Interviewer: The target is a bacterial HAD family hydrolase: MSNKKIYAFDVDDTLEISKGPVPVGELRRLRLEGHVVGLCGNWAVFTNAVPGWENLVSFLGPVGTSKEEFLRQIKKYCKANEYILVGNDPAVFGGSNDRGAASAAGWRFIQEQNFANGER

The starting design is a 76-residue minibinder: MSEELKKKVIEFIDSLIEKLENAKSDAEIQRLGKEAAKFLVDNGVMDKNDDNFFLGMPRDMAILVLRDIKEMVEAQ

Predicted starting complex, target first:
């Protein structure tokens, strides 16, 4: 039975290319396992830093909307058994609240360090 | 949704996916994404508040989303 999940990753402080613990290669690994992978965050940093990014992610955003609304839209229009946001706990400095955005959009949240340690 | 509307929407999606596969520029891909959003909203498949969903979307992403929407419509 297919266990297709959709994973959305924050960029800053989540992915290795932007000071986070999650290697870019994990995105490829998830896709090879049959999951849909994309970005929910500062995706321009990713597209500028990662050659061949078009082959690593299936979606990127938000564009002109909030993280919460973007995640809600993905859940409306993209089929999966589970919807997971990997990102930071509430920013110490008042930045993006990934956990709150995920909760409001009905997505499961995994803190970036826990994902790096094997949580799925 | 009616069988007539289902057929209309599915035919549109199939045509749009073909156009996306053959698109020669980012500008054409963005135009097709806007066309997709407008059609899907006008026919009640996509919420009017989501009309920006395809904005900035790369070719492969737009095709993936359209295939998933097609499946949801087929299941209606």
């Amino acid at each position: 039975m297919s266990n297709k999940k959709i994973y959305a990753f924050d960029v800053d402080d989540t992915l290795e290319i932007s000071k986070g613990p999650v290697p870019v290669g994990e995105l490829r690994r998830l896709r090879l396992e049959g999951h849909v992978v994309g970005l929910c965050g500062n995706w321009a940093v990713f597209t500028n830093a990662v050659p061949g990014w078009e082959n690593l992610v299936s979606f990127l955003g938000p564009v002109g909307t909030s993280k919460e609304e973007f995640l809600r839209q993905i859940k409306k229009y993209c089929k999966a058994n589970e919807y997971i946001l990997v990102g930071n706990d509430p920013a110490v400095f008042g930045g993006s609240n990934d956990r709150g955005a995920a909760s409001a959009a009905g997505w499961r949240f995994i803190q970036e360090q826990n994902f790096a340690n094997g949580e799925r | 949704m009616s069988e007539e509307l289902k057929k209309k929407v599915i035919e549109f999606i199939d045509s749009l996916i073909e156009k996306l596969e053959n698109a020669k520029s980012d500008a054409e891909i963005q135009r097709l994404g806007k066309e997709a959003a407008k059609f899907l909203v006008d026919n009640g498949v996509m919420d009017k508040n989501d009309d920006n969903f395809f904005l900035g979307m790369p070719r492969d992403m737009a095709i993936l989303v359209l295939r998933d929407i097609k499946e949801m419509v087929e299941a209606q």

Where do they meet?

Designer: A binder loop and the binder's third helix gather around the target helix carrying Gln73, Lys76 and Tyr77, and reach neighbouring target loops. All structures and binding effects here are computed, not measured.

Interviewer: Take V65S/M72Q, in that third helix. Binder Val65 grazes target Tyr77 and Cys78, and Met72 rests on Tyr77. Does this strengthen or weaken binding?

Designer: It's predicted to strengthen it greatly, making this the current lead. Ser65 remains marginal, while Gln72 hydrogen-bonds to the target's Lys76 backbone. That bond may explain the gain, though neither swap is isolated. Elsewhere, binder Pro58 meets target Ser58, Met61 meets target Val36, and Phe53 leaves target Ile74.

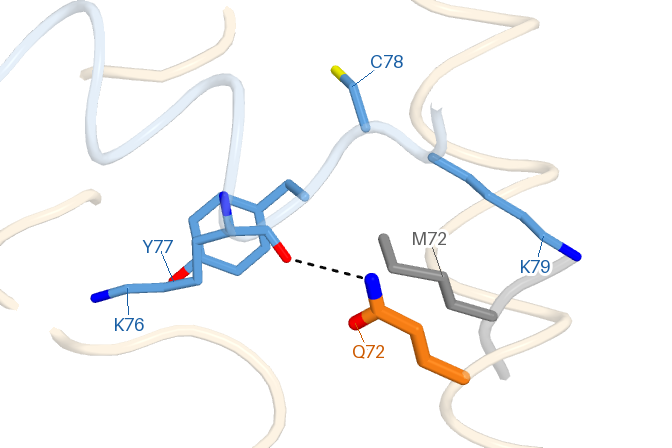
M72Q near target Lys76, Tyr77, Cys78 and Lys79, with the old side chain gray, the new orange and target residues blue. Only one of the repeated predictions is pictured each time, with dashes for its possible hydrogen bonds; the text counts only contacts that most of the models share.

Interviewer: Now M46F/D50M, in the loop. Binder Met46 lies against target Tyr77. Asp50 hydrogen-bonds to target Gln73 and Tyr77 and salt-bridges Lys76, but sits near negatively charged Glu69. Help or harm?

Designer: Considerable predicted harm, with no reliable pose to read contacts from. Methionine removes the charge repulsion, but probably sacrifices more valuable polar bonds.

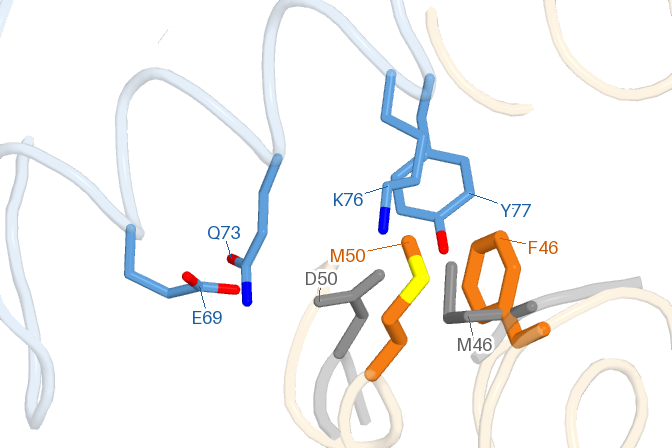
M46F/D50M on the lead's pose, near target Glu69, Gln73, Lys76 and Tyr77.

Interviewer: Is S65T/I69T an improvement on the current lead? Binder Ser65 skims target Tyr77 and Cys78, and Ile69 presses on Tyr77.

Designer: No, it's a big predicted step backward, and the pose is uncertain. Threonine, smaller and more polar than isoleucine, may cover the ring poorly.

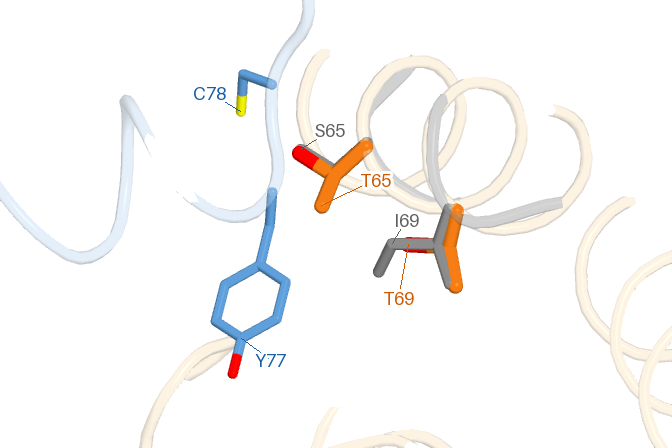
S65T/I69T on the lead's pose, near target Tyr77 and Cys78.

Interviewer: Is D50N/F53L worth it? Binder Asp50 has those polar bonds, and Phe53 leans on target Gln73 and Tyr77.

Designer: Probably not; predicted binding falls sharply, without a dependable pose. Asparagine can hydrogen-bond but can't form a salt bridge, and leucine lacks an aromatic face. Either could matter.

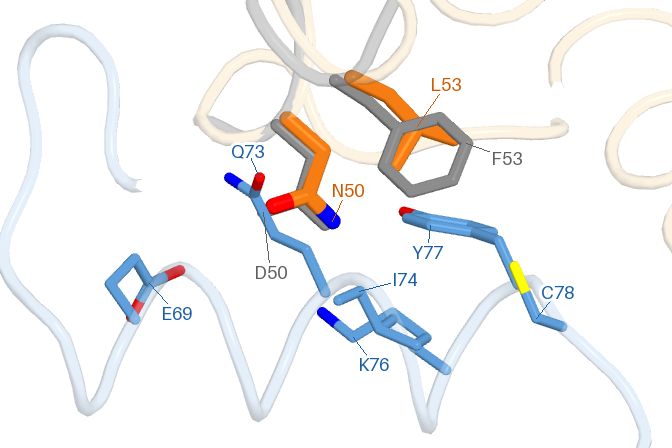
D50N/F53L on the lead's pose, near target Glu69, Gln73, Lys76 and Tyr77.

Interviewer: Better or worse after F53T/Q72M? Binder Phe53 contacts target Gln73 and Tyr77, and Gln72 bonds to Lys76's backbone.

Designer: Much worse, as modelled, with placement unresolved. Methionine can't make that bond, but the starting design has it too, so I suspect the lost ring contributes.

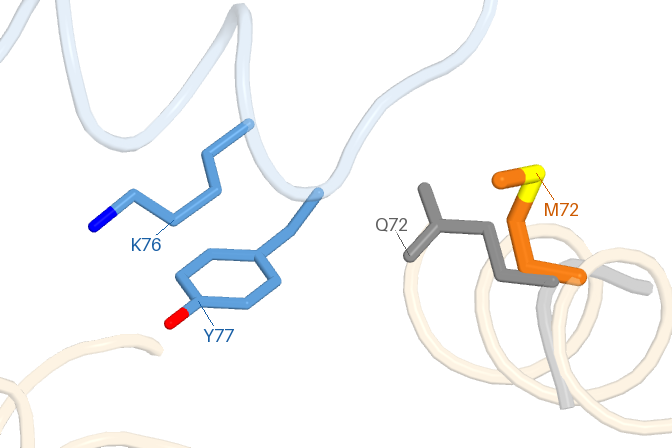
Q72M on the lead's pose, near target Lys76 and Tyr77.

Interviewer: M46I/D50F replaces binder Met46, on target Tyr77, and Asp50, bonded to target Gln73, Lys76 and Tyr77. Stronger or weaker?

Designer: Predicted to be far weaker, with no convincing pose. Phenylalanine probably leaves those polar partners unsatisfied.

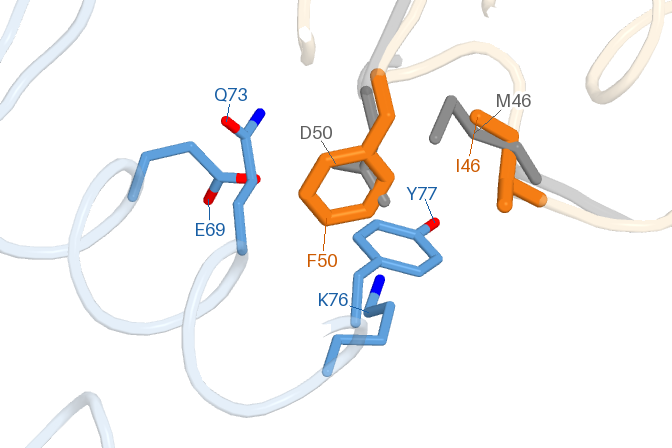
M46I/D50F on the lead's pose, near target Glu69, Gln73, Lys76 and Tyr77.

Interviewer: Binder Leu64 brushes target Lys4 and Val36, and Glu71 salt-bridges target Lys79. Does L64R/E71R help or harm?

Designer: It harms predicted binding badly, and the pose is doubtful. Both arginines would sit near target lysines, so repulsion is plausible.

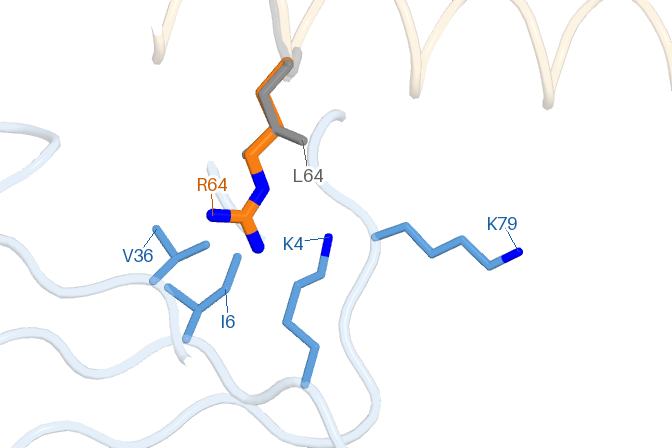
L64R on the lead's pose, near target Lys4, Ile6, Val36 and Lys79.

Interviewer: Is V45A/L64E an improvement? Binder Val45 hardly reaches target Tyr77, and Leu64 has only those light contacts.

Designer: No, it's a large predicted setback with no clear pose. Such slight contacts don't explain it. Both charges fare poorly at 64, so perhaps it needs a nonpolar residue, though neither comes alone.

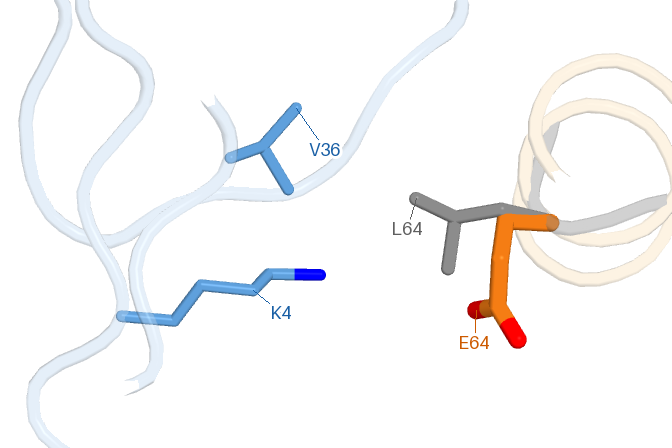
L64E on the lead's pose, near target Lys4 and Val36.

Interviewer: What about V45W/N49M? Binder Val45 just skirts target Tyr77, as Asn49 does target Gln73. Worth it?

Designer: Probably not; expected binding drops steeply and the placement is unreliable. Again the contacts offer little explanation. Valine's size might suit the binder's own fold.

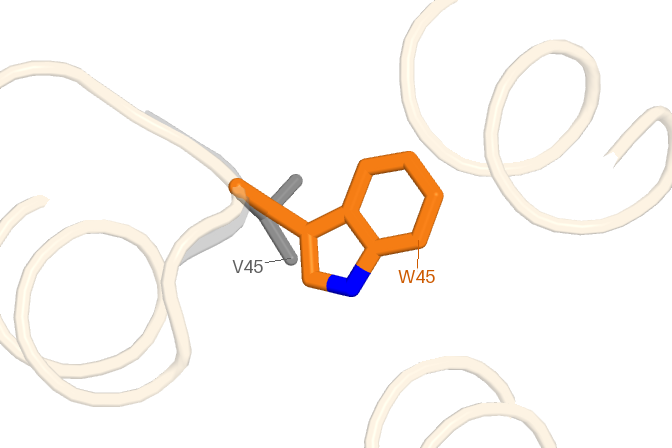
V45W on the lead's pose, with no target residue close enough to draw.

Interviewer: Binder Asn52 hydrogen-bonds to target Gln73, and Gln72 to the target's Lys76 backbone. Better or worse after N52F/Q72F?

Designer: Far worse in the prediction, with no settled pose. Phenylalanine's side chain can make neither bond, which is the likely cost.

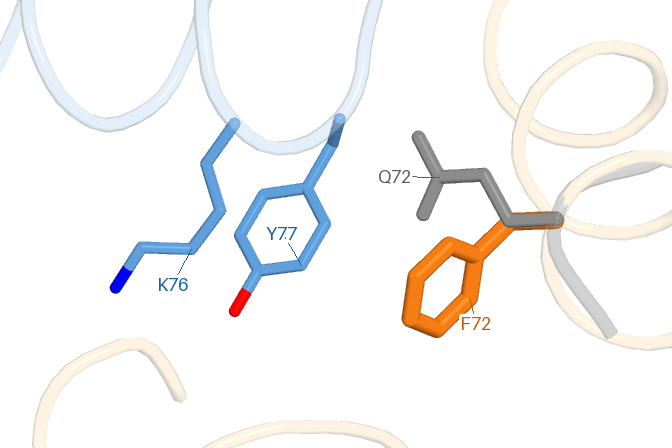
Q72F on the lead's pose, near target Lys76 and Tyr77.

Interviewer: M46Y/D50F changes binder Met46 and Asp50, both touching target Tyr77. Does it strengthen or weaken binding?

Designer: It's predicted to weaken it markedly, and the pose is unclear. With Asp50's bonds also removed, tyrosine at 46 can't be judged separately.

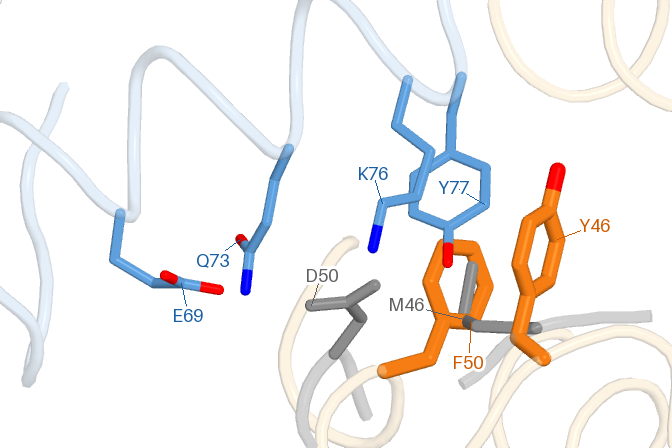
M46Y/D50F on the lead's pose, near target Glu69, Gln73, Lys76 and Tyr77.

Interviewer: Does F53Y/E71Q help or harm? Binder Phe53 sits against target Gln73 and Tyr77, and Glu71 pairs with target Lys79.

Designer: It does substantial predicted harm, leaving no trustworthy pose. The added hydroxyl may not fit, and glutamine gives up the charge pairing.

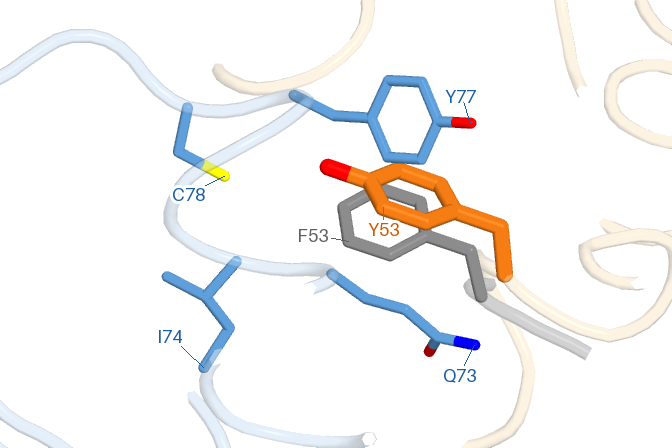
F53Y on the lead's pose, near target Gln73, Ile74, Tyr77 and Cys78.

Interviewer: Is D50L/I69L an improvement? Binder Asp50 bonds to target Gln73, Lys76 and Tyr77, and Ile69 adjoins that tyrosine.

Designer: No, the prediction is a long way backward, with an uncertain pose. Leucine keeps 69 nonpolar, so losing the aspartate is my main suspect, though shape at 69 could matter.

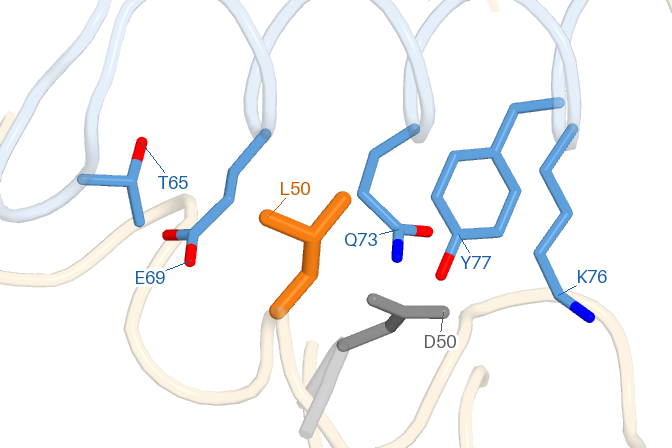
D50L near target Thr65, Glu69, Gln73, Lys76 and Tyr77.

Interviewer: Consider F53Y/M61A. Binder Phe53 meets target Gln73 and Tyr77, while Met61 covers target Val36, Ser58 and Phe59. Worth it?

Designer: Probably not; computed binding falls heavily, with no firm pose. Alanine would leave that largely nonpolar patch bare, although Tyr53 may share the blame.

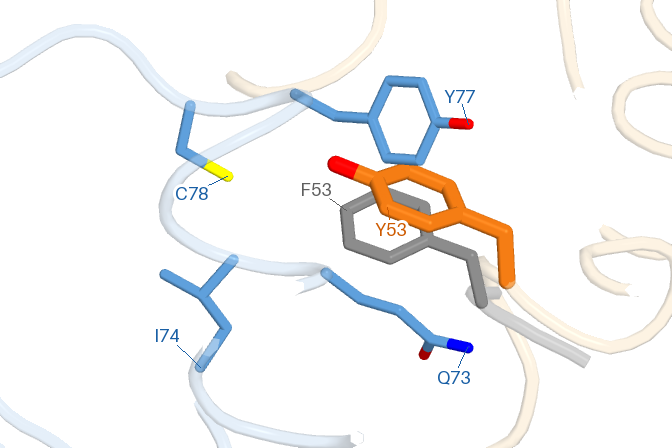
F53Y on the lead's pose, near target Gln73, Ile74, Tyr77 and Cys78.

Interviewer: Better or worse after S65R/D68S? Binder Ser65 grazes target Tyr77 and Cys78. Asp68 lies against target Cys78 and Lys79, hydrogen-bonding to the latter's backbone.

Designer: Much worse, by prediction, and the placement is doubtful. Serine may be too short for that bond, and arginine may crowd the site.

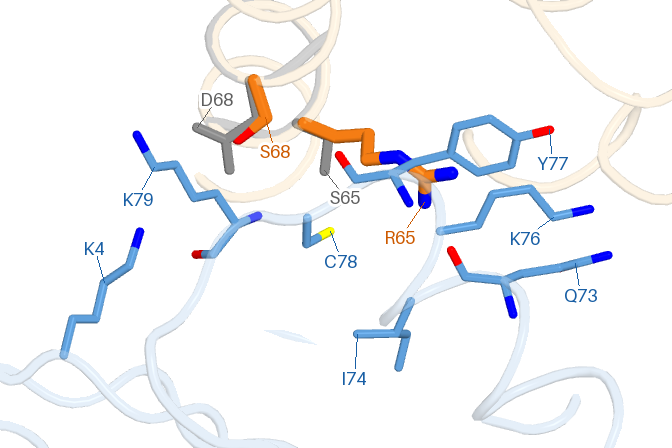
S65R/D68S on the lead's pose, near target Lys76, Tyr77, Cys78 and Lys79.

Interviewer: D50L/F53V changes binder Asp50 and Phe53, which both contact target Gln73 and Tyr77. Stronger or weaker?

Designer: Predicted to be far weaker, without a credible pose. Losing polar bonds and a broad ring together probably leaves the loop little grip.

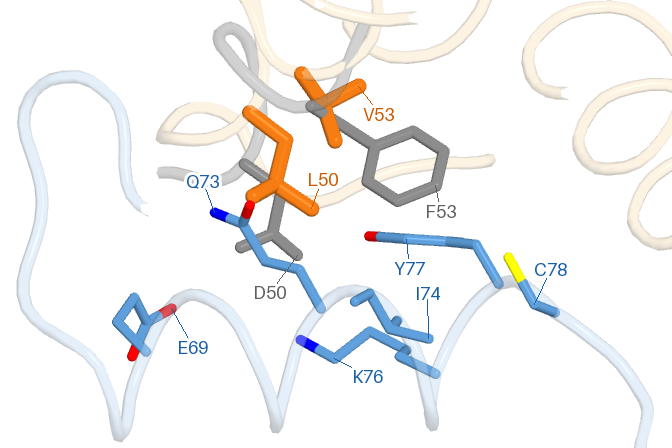
D50L/F53V on the lead's pose, near target Gln73, Ile74, Lys76 and Tyr77.

Interviewer: Binder Pro58 touches target Ser58, and Met61 covers target Val36, Ser58 and Phe59. Does P58K/M61F help or harm?

Designer: It helps predicted binding clearly and becomes the current lead. Phe61 keeps those contacts and adds target Ile6 and Cys78, so its ring seems to fill the patch better. Lys58 rests on target Trp53 and Ser58 and makes a backbone hydrogen bond with that serine, perhaps because it has the backbone NH that proline lacks. Binder Phe53 now reaches target Ile74 and Cys78, and Gly56 bonds backbone to backbone with target Leu60. Neither swap can take sole credit.

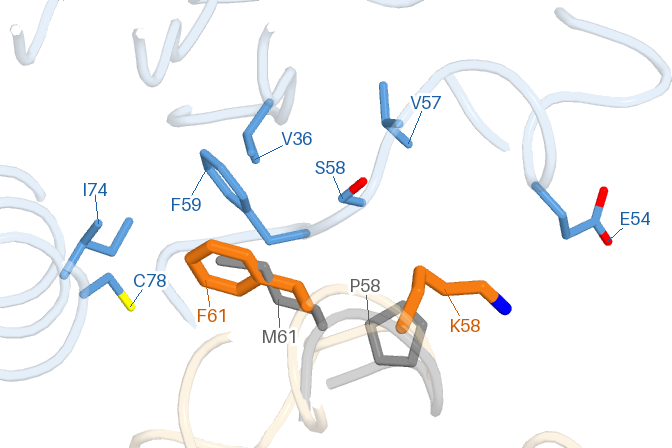
P58K/M61F near target Val36, Ser58, Phe59 and Cys78.

Interviewer: Which design is best overall?

Designer: The one carrying V65S/M72Q/P58K/M61F, predicted to bind far better than the start, with a confidently modelled interface: MSEELKKKVIEFIDSLIEKLENAKSDAEIQRLGKEAAKFLVDNGVMDKNDDNFFLGMKRDFAILSLRDIKEQVEAQ

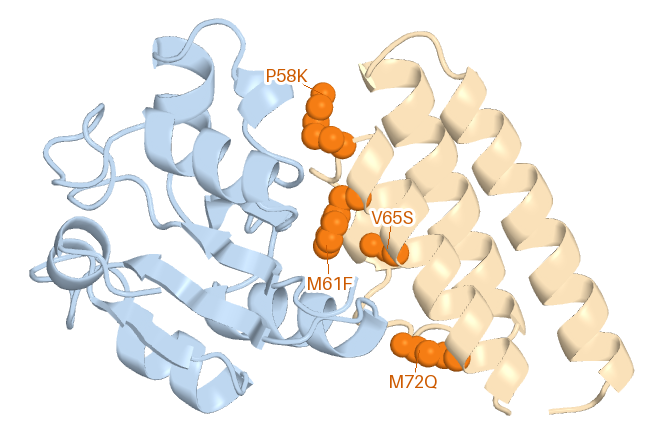
The final complex, with the target pale blue, the binder pale orange and side chains differing from the start as orange spheres.

Interviewer: So what does this target want?

Designer: The predictions favor surrounding target Tyr77 with nonpolar side chains, here binder Met46, Phe53 and Ile69, edged by polar bonds. Binder Asp50 holds target Gln73, Lys76 and Tyr77, Asn52 bonds to target Gln73, and Asp47, Asp68 and Gln72 engage the target's backbone.

They also favor a large nonpolar residue at binder 61, over target Ile6, Val36 and Phe59, with backbone pairing at binder 56 and 58. Nearby, binder Asp60 salt-bridges target Arg31.

They argue against replacing Asp50 or Phe53, shrinking 61, removing hydrogen-bonding side chains, or adding positive charge near the target's lysines. Since every variant pairs two swaps, those cautions are firmest for Asp50 and Phe53, where the predicted loss recurs with different partners.